The target is a BrnT family toxin from Gammaproteobacteria.

Target sequence: MDVLFEGFNWDAGNTDKCRSHGVSIREIESALVSNTLVVIPDTKHSKDEGRYFAVCRTAQGRDLFVGFTFRMIAGKKLLRPVTARYMHRKEVKRYEQTQTKI

Starting minibinder sequence: MSEKEIEEDILRIAKKFLKENGIDEKEISPNMLRYFIRLVSDFRESYRKVADRALEIFLEGYRKGGPDAAIEMVLEYLEKLQ

Backbone model:
């Protein structure tokens, strides 16, 4: 899924929550703009929370899971992270298998 | 200068720099390029000086670990300026 956005939306409402599992804002942002980004609709938790999640990788080789929404602010589409955590390699393999087609 | 004019100028500066240093623009995701432009444009009247230094740092990181390493080094630099 090709997703284009023009930056990030941060405030007090999401910053501490995103850091609560030890992932820095810098890691979140840089991984989300990388070529490793895969965006998947969050169909299991799609009520009023996070419509999407991202699987991506930091430059240090750590895999991230980021729950997010989009916000339109001043005509710009911004990505608003709402949760972020590192992923174990076994969890990443599940997403890689669901995207492999022959 | 308007924000749009600043962003367009940063884009021109960045593209010229990448070409002059042999970096294939296809190696840089569109989201990463937009992110770089937005970050630098926030420095308003200082954007040209910030762009030049940030691009030197981007090149250093790119040669060490590709575009993902490059943007992370740029972010570290810009955070120290604020």
């Amino acid at each position: 899924m090709d997703v284009l956005f023009e930056g990030f939306n941060w405030d007090a409402g999401n910053t501490d929550k995103c850091r609560s599992h030890g992932v820095s804002i810098r890691e979140i942002e840089s991984a989300l703009v990388s070529n490793t980004l895969v965006v998947i609709p969050d169909t299991k938790h799609s009520k009023d929370e996070g419509r999407y999640f991202a699987v991506c990788r930091t430059a240090q080789g750590r895999d991230l899971f980021v729950g997010f929404t989009f916000r339109m602010i001043a005509g710009k589409k911004l990505l608003r992270p709402v949760t972020a955590r590192y992923m174990h390699r076994k969890e990443v393999k599940r997403y890689e298998q669901t995207q492999t087609k022959i | 200068m308007s924000e749009k004019e600043i962003e367009e100028d940063i884009l021109r500066i960045a593209k010229k720099f990448l070409k002059e240093n042999g970096i294939d623009e296809k190696e840089i995701s569109p989201n990463m390029l937009r992110y770089f432009i937005r970050l630098v444009s926030d420095f308003r009247e200082s954007y040209r000086k910030v762009a030049d230094r940030a691009l030197e740092i981007f090149l250093e990181g790119y040669r060490k670990g590709g575009p993902d390493a490059a943007i992370e080094m740029v972010l570290e630099y810009l955070e120290k300026l604020q």

All structures and binding outcomes described here were computed by a model, and none was measured.

## Candidate 1: p.Asn31Met

Binding was modeled for p.Asn31Met, which was predicted to hurt it badly. In helix 2 of the starting binder, Asn31 hydrogen-bonded to the backbone of target Val3 and Phe5 and lay against Leu4, Phe5 and Val33. With methionine there, the binder could not be placed reliably. Methionine lacks the amide that made those bonds, a likely reason for the loss. The starting design remained the running best.

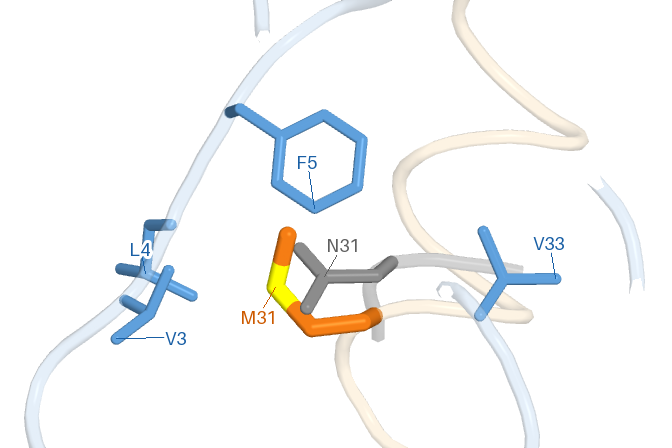
The p.Asn31Met swap beside target Val3, Leu4, Phe5 and Val33, with the old side chain in gray, the new one in orange and target residues in blue. These views use one predicted model apiece and draw its polar contacts as dashes; some don't hold up in repeat predictions, and the text doesn't count them.

## Candidate 2: p.Arg34Thr

With p.Arg34Thr in place, the binder fell far short of the running best in predicted binding. Arg34, in helix 2, had only grazed target Phe5 and Glu6, yet the threonine variant had no dependable bound position. Such faint contacts did not explain so large an effect, and the swap was dropped.

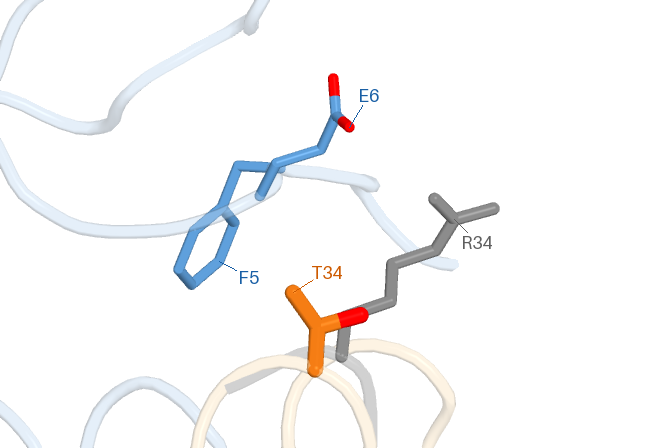
The p.Arg34Thr swap near target Phe5 and Glu6.

## Candidate 3: p.Arg38Tyr

With p.Arg38Tyr, the modeled complex seemed much more tightly bound. Arg38, in helix 2, had held its positive charge close to that of target Lys76. Tyrosine removed this pairing and rested against target Glu6 and Leu78. Elsewhere, binder Ile71 gained contact with target Val33, while binder Glu72 lost its packing on target Arg26. Relief of repulsion and the fit of this particular side chain may both have contributed. The candidate became the running best.

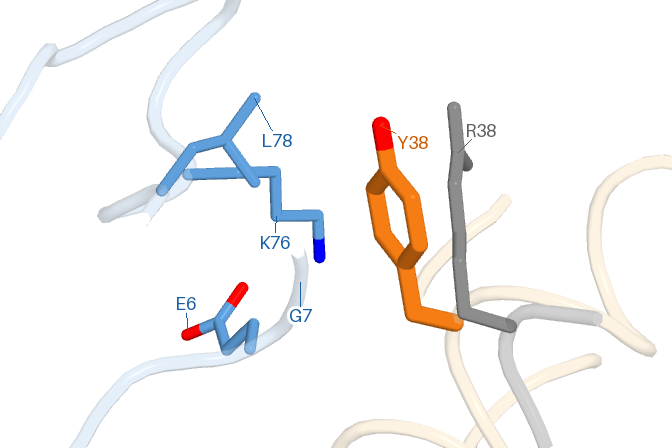
The p.Arg38Tyr swap among target Glu6, Gly7, Lys76 and Leu78.

## Candidate 4: p.Tyr38Phe

The p.Tyr38Phe swap was predicted to weaken binding sharply. Like tyrosine, phenylalanine lay against target Glu6 and Leu78, and it also touched Gly7 and Lys76, so the contacts did not account for the decline. The rings differ only by a hydroxyl, which may suit the charged surroundings, although no hydrogen bond from it was identified. An uncharged aromatic ring was apparently not enough, and Tyr38 stayed.

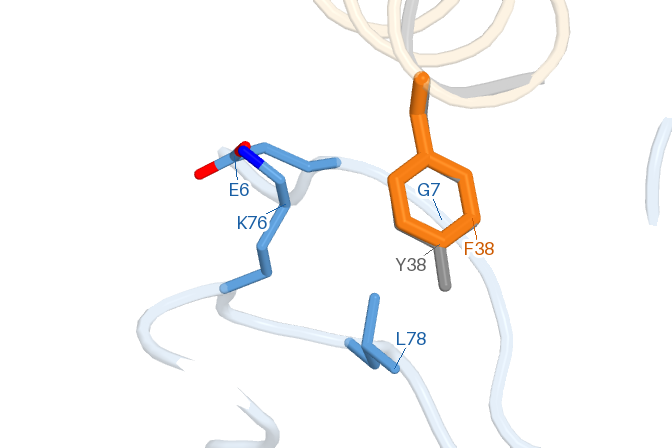
The p.Tyr38Phe swap among target Glu6, Gly7, Lys76 and Leu78.

## Candidate 5: p.Pro30Glu

Modeled next was p.Pro30Glu, which appeared to enhance binding to the target. Pro30, at the start of binder helix 2, had only brushed target Leu4, whereas glutamate packed against it. Binder Ile71 meanwhile lost its contact with target Val33. No salt bridge appeared, so the benefit may have come from the longer side chain laying its methylene groups on the leucine. Glu30 joined Tyr38 in the running best.

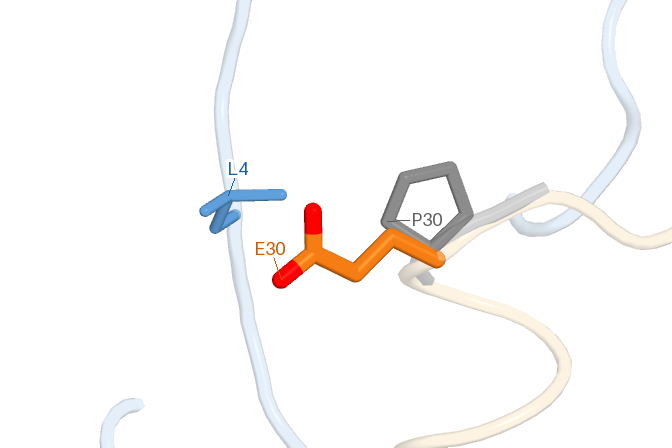
The p.Pro30Glu swap beside target Leu4.

## Candidate 6: p.Asn31Ile

With p.Asn31Ile, the binder was predicted to grip the target far worse. In place of asparagine's backbone hydrogen bonds to target Val3 and Phe5, the model offered no trustworthy arrangement of the complex. Isoleucine might seem suited to the hydrophobic Leu4, Phe5 and Val33, but its side chain cannot satisfy polar backbone groups. Asn31 was retained.

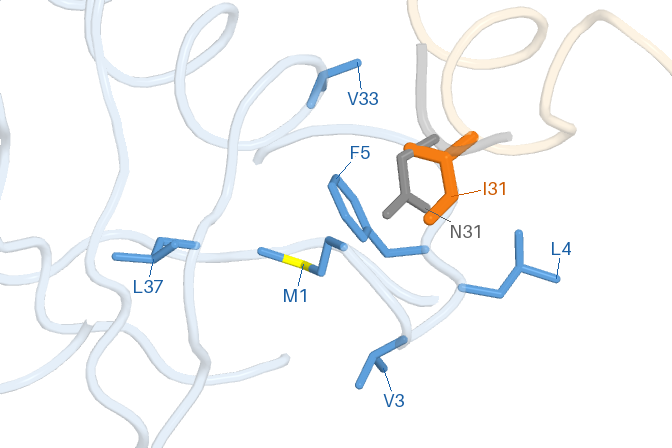
The p.Asn31Ile swap near target Val3, Leu4, Phe5, Val33 and Leu37.

## Candidate 7: p.Asn31Tyr

Binding was evaluated for p.Asn31Tyr, which hurt it severely in the prediction. Again the binder's position became uncertain. Tyrosine can form hydrogen bonds, but its hydroxyl sits at the far end of a large ring, probably out of position for the target backbone at Val3 and Phe5 that asparagine had engaged. The swap was discarded.

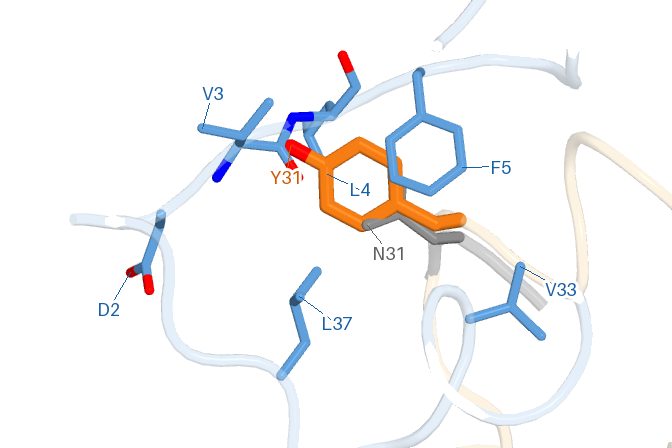
The p.Asn31Tyr variant laid onto the earlier design's pose, near target Val3, Leu4, Phe5 and Val33.

## Candidate 8: p.Leu75Phe

With p.Leu75Phe in place, the binder was computed to underperform the running best by a wide margin. Leu75, in helix 4, had rested on target Arg26. Phenylalanine lay against target Val33 instead, and binder Ser29 lost its packing on target Asn35. The bulkier ring may have been unable to sit where leucine did, disturbing the fit some distance away. Leu75 was kept.

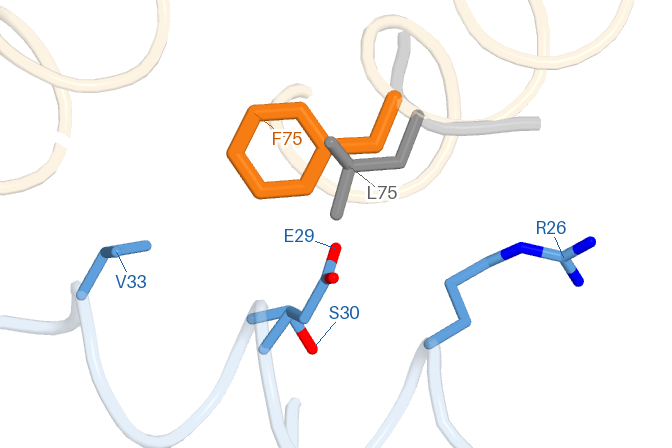
The p.Leu75Phe swap near target Arg26, Glu29, Ser30 and Val33.

## Candidate 9: p.Asp68Val

With p.Asp68Val, the predicted complex seemed more tightly bound. Asp68, in helix 4, had touched target Ala59, and valine nestled against Ser30 and Thr58 as well. Binder Met32 gained a backbone-to-backbone hydrogen bond with target Val33 and contact with Ser34, and binder Ile71 returned to Val33. Binder Glu72, however, gave up its hydrogen bonds to target Ser30 and Gln60.

A compact hydrocarbon is easier to bury than a carboxylate, and it probably let the surfaces settle together. Val68 was carried forward with Glu30 and Tyr38.

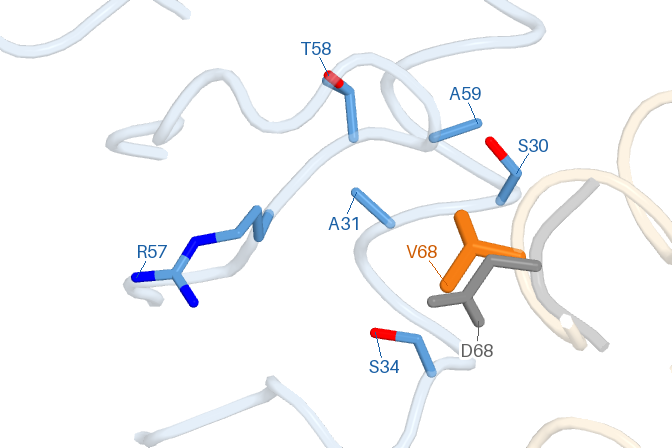
The p.Asp68Val swap near target Ser30, Ser34, Thr58 and Ala59.

## Candidate 10: p.Glu76Gln

The p.Glu76Gln swap was predicted to leave binding essentially unchanged. In binder helix 4, glutamate and glutamine both lay against target Arg26. They are similar in shape, so the result suggested that this contact depended little on a negative charge. The running best kept Glu76.

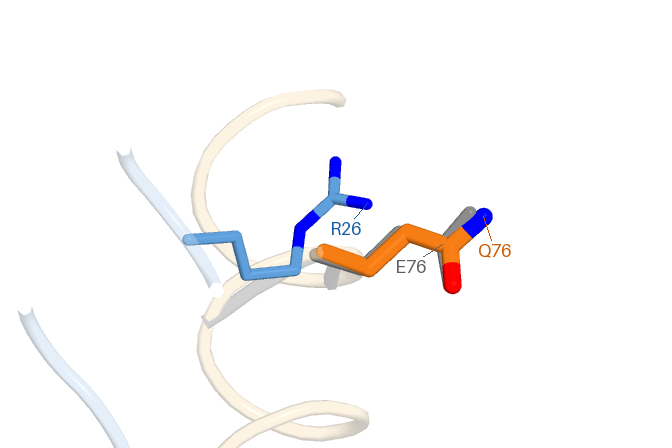
The p.Glu76Gln swap beside target Arg26.

## Candidate 11: p.Asn31His

The model was then given p.Asn31His, which appeared to impair binding greatly. It yielded no reliable complex to set beside asparagine's hydrogen bonds to target Val3 and Phe5. Histidine can both donate and accept hydrogen bonds, but its ring is larger and spaces those groups differently. Together with methionine, isoleucine and tyrosine, it suggested that the site needed the size and geometry of asparagine's amide. Asn31 stayed.

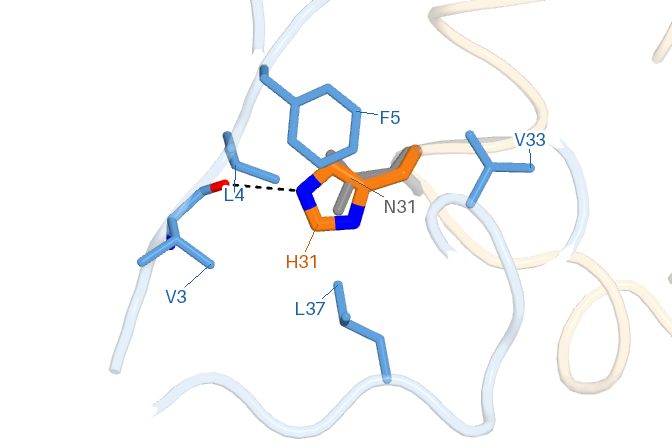
The p.Asn31His swap near target Val3, Leu4, Phe5, Val33 and Leu37.

## Candidate 12: p.Ala69Val

With p.Ala69Val, the binder was expected to grip the target about as well as before. Ala69, in helix 4, made only glancing contact with target Ala59, and so did valine. Unlike neighboring position 68, this one seemed too peripheral for added hydrocarbon to find a partner. The swap was not adopted.

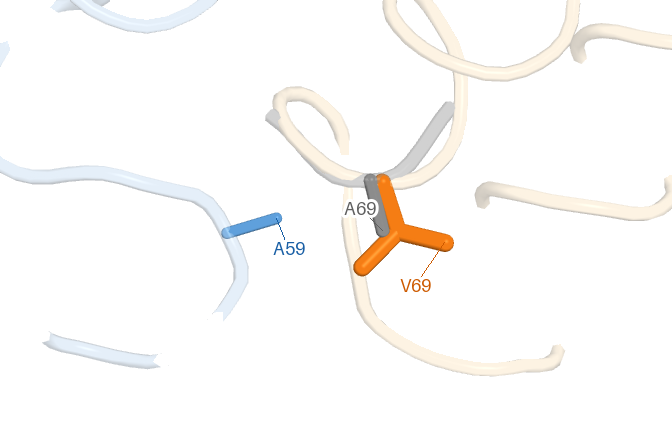
The p.Ala69Val swap near target Ala59.

## Candidate 13: p.Tyr35Arg

Binding was computed for p.Tyr35Arg, which hurt it greatly. Tyr35, in binder helix 2, had packed against target Gly7, Phe8, Glu29 and Val33 and hydrogen-bonded to Glu29. With arginine, the model could not settle on a binding mode. Arginine could in principle pair with Glu29, but a flexible, charged chain was probably a poor substitute for a ring against Phe8 and Val33. Tyr35 was retained.

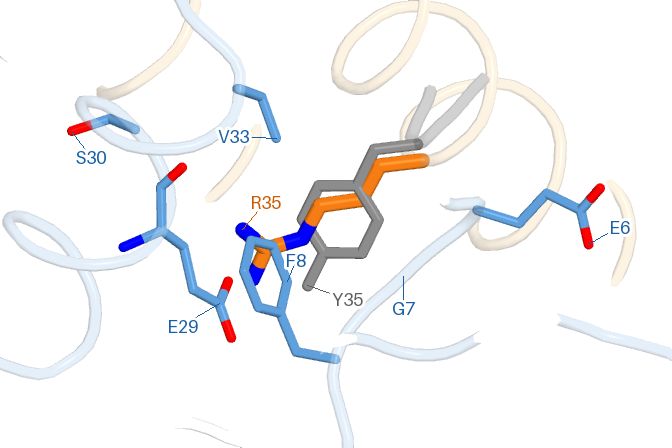
The p.Tyr35Arg variant laid onto the earlier design's pose, near target Gly7, Phe8, Glu29 and Val33.

## Candidate 14: p.Lys26Arg

With p.Lys26Arg in place, the binder roughly matched the running best in predicted binding. Lys26, in the loop before helix 2, had scarcely reached target Asn35, while Arg26 of the variant made a hydrogen bond to it through the backbone. The swap preserved the positive charge, and a backbone bond owes little to side-chain identity, which may explain the lack of effect. Lysine stayed.

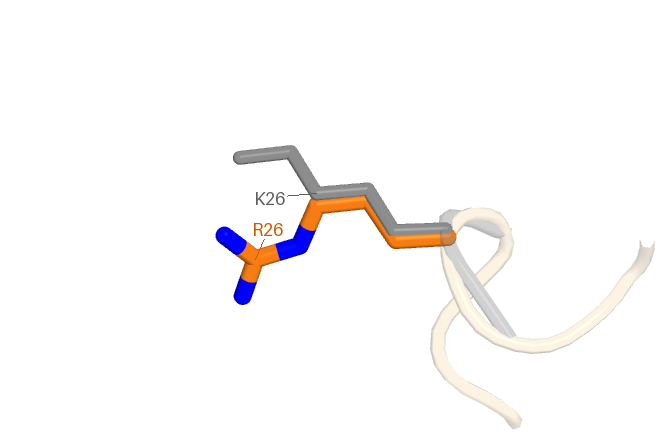
The p.Lys26Arg swap, with no target residue close enough to be drawn.

## Candidate 15: p.Leu75Ile

With p.Leu75Ile, the modeled complex seemed about as tightly bound. Leu75 by then rested on target Arg26 and Ser30, and isoleucine did likewise. Binder Glu79 came near the similarly charged target Glu29, with no evident net cost. Set beside phenylalanine, this suggested that the site tolerated different branching more readily than a bulky ring. The running best kept leucine.

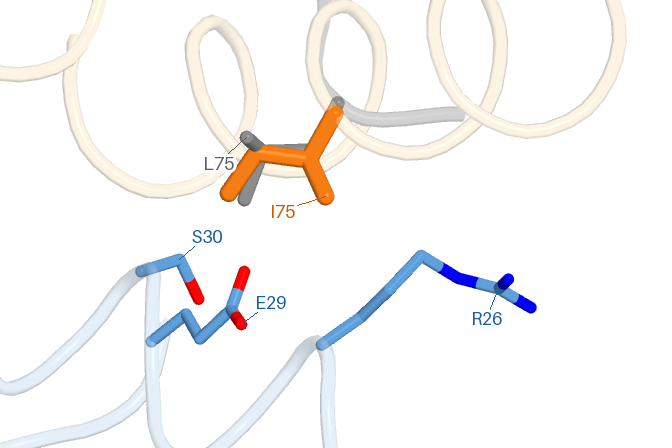
The p.Leu75Ile swap near target Arg26, Glu29 and Ser30.

## Candidate 16: p.Val68Phe

The p.Val68Phe swap was predicted to weaken binding markedly. Phenylalanine kept valine's contacts with target Thr58 and Ala59 but traded Ser30 for Ser34 and Thr36. Binder Met32 lost its backbone bond to target Val33 and its contact with Ser34, and binder Ile71 left Val33, reversing gains that had come with valine.

Binder Arg34 gained contact with target Phe5, Leu75 with target Glu29, and Glu72 regained its hydrogen bond to target Ser30, but these apparently did not compensate. The ring may have wedged the surfaces out of their close fit. Val68 remained.

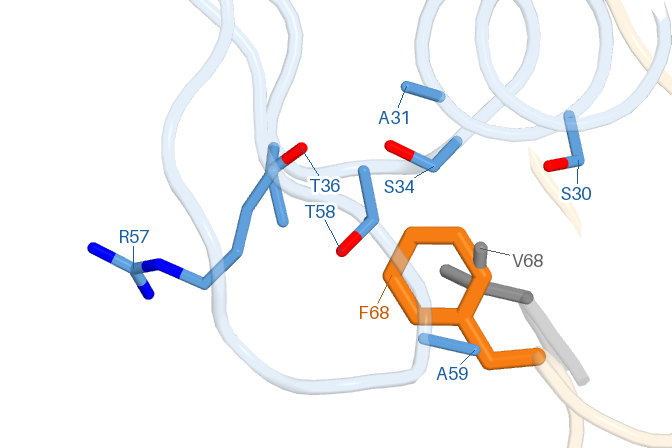
The p.Val68Phe swap near target Ser30, Ser34, Thr36, Thr58 and Ala59.

## Candidate 17: p.Arg34Thr

The p.Arg34Thr swap was modeled again, now on the running best, and appeared to impair binding severely. In this background, binder Arg34 lay against target Leu4 and Glu6 and formed a salt bridge with Glu6. Threonine kept only a packing contact with Glu6, and binder Tyr38 lost touch with that residue. Arginine's reach and charge probably mattered here, though they had been less visibly engaged in the starting design. Arg34 was kept.

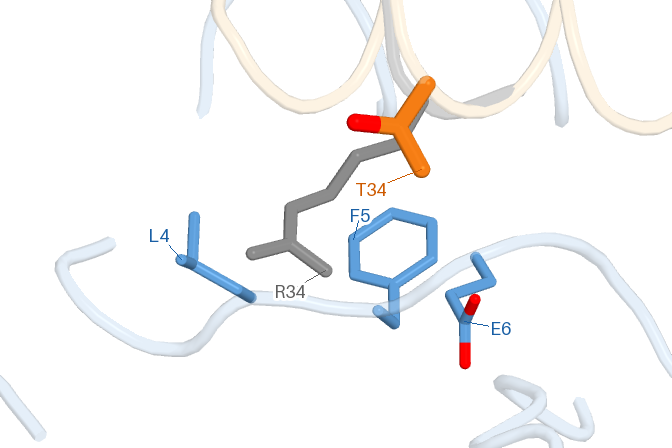
The p.Arg34Thr swap near target Leu4, Phe5 and Glu6.

## Candidate 18: p.Glu3Gln

With p.Glu3Gln, the binder's predicted grip on the target was about the same. Glu3, in helix 1, had formed a salt bridge with target Lys76, whereas glutamine made no lasting contact. The bridge may have been dispensable because binder Glu7 also paired with that lysine in the running best. The swap was not carried forward.

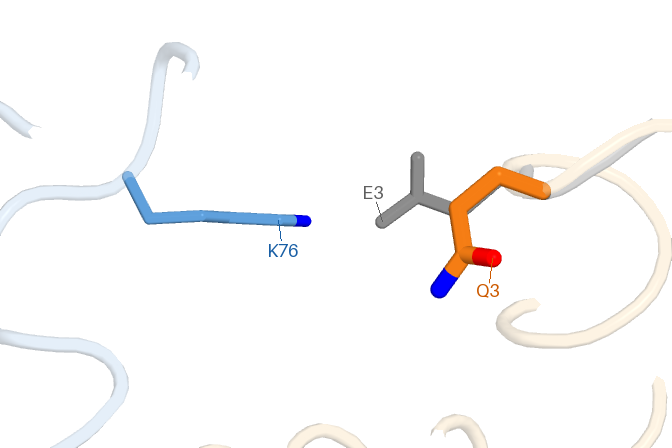
The p.Glu3Gln swap near target Lys76.

## Candidate 19: p.Val68Ile

Binding was evaluated for p.Val68Ile, which neither helped nor hurt it appreciably in the model. Isoleucine preserved valine's contacts with target Ser30, Thr58 and Ala59 and added Ser34. The site seemed to have room for an extra methylene, though not for phenylalanine's ring, and to gain nothing from it. Val68 stayed.

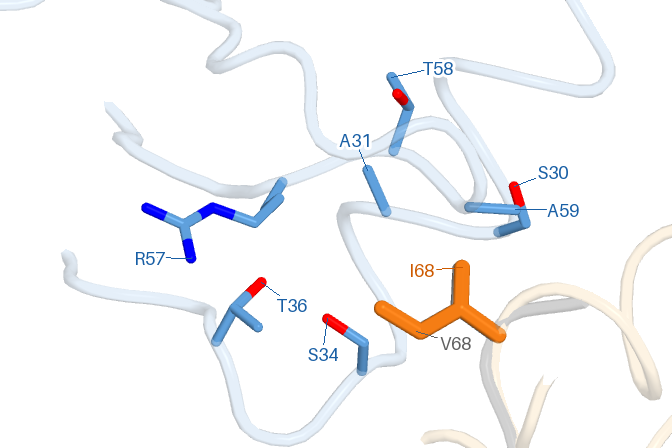
The p.Val68Ile swap near target Ser30, Ser34, Thr58 and Ala59.

## The resulting design

The best design overall was candidate 9, which combined p.Pro30Glu, p.Arg38Tyr and p.Asp68Val. It was predicted to bind far better than the starting design, and its interface was modeled with confidence.

Final sequence: MSEKEIEEDILRIAKKFLKENGIDEKEISENMLRYFIYLVSDFRESYRKVADRALEIFLEGYRKGGPVAAIEMVLEYLEKLQ

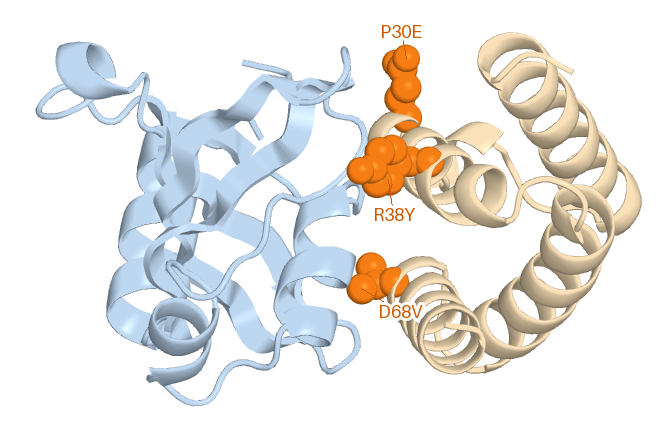
The whole final complex, with the target in pale blue, the binder in pale orange and the side chains that differ from the start as orange spheres.

## What the predictions favored

Binder helix 2 held most of the sensitive positions. The predictions favored asparagine at 31, bonded to the backbone of target Val3 and Phe5; arginine at 34, paired with target Glu6; and tyrosine at 35, packed on target Phe8 and Val33 and bonded to Glu29. Position 38 preferred tyrosine beside target Glu6, Lys76 and Leu78, and position 30 preferred glutamate to proline against target Leu4. Binder Glu27, Ser29 and Met32 added backbone-mediated bonds to target Val33 and Asn35, but were never varied.

In helix 4, the predictions favored branched aliphatic side chains: valine or isoleucine at 68, against target Ser30, Thr58 and Ala59, and leucine or isoleucine at 75, against target Arg26 and Ser30. Binder positions 3, 26, 69 and 76 tolerated the conservative swaps tried. The salt bridges from binder Glu7 to target Lys76 and from binder Glu79 to target Arg26 went untested.

The choices to avoid, by these predictions, were larger or purely hydrophobic replacements for Asn31, threonine at 34, arginine at 35 or 38, aspartate at 68, and phenylalanine at 38, 68 or 75.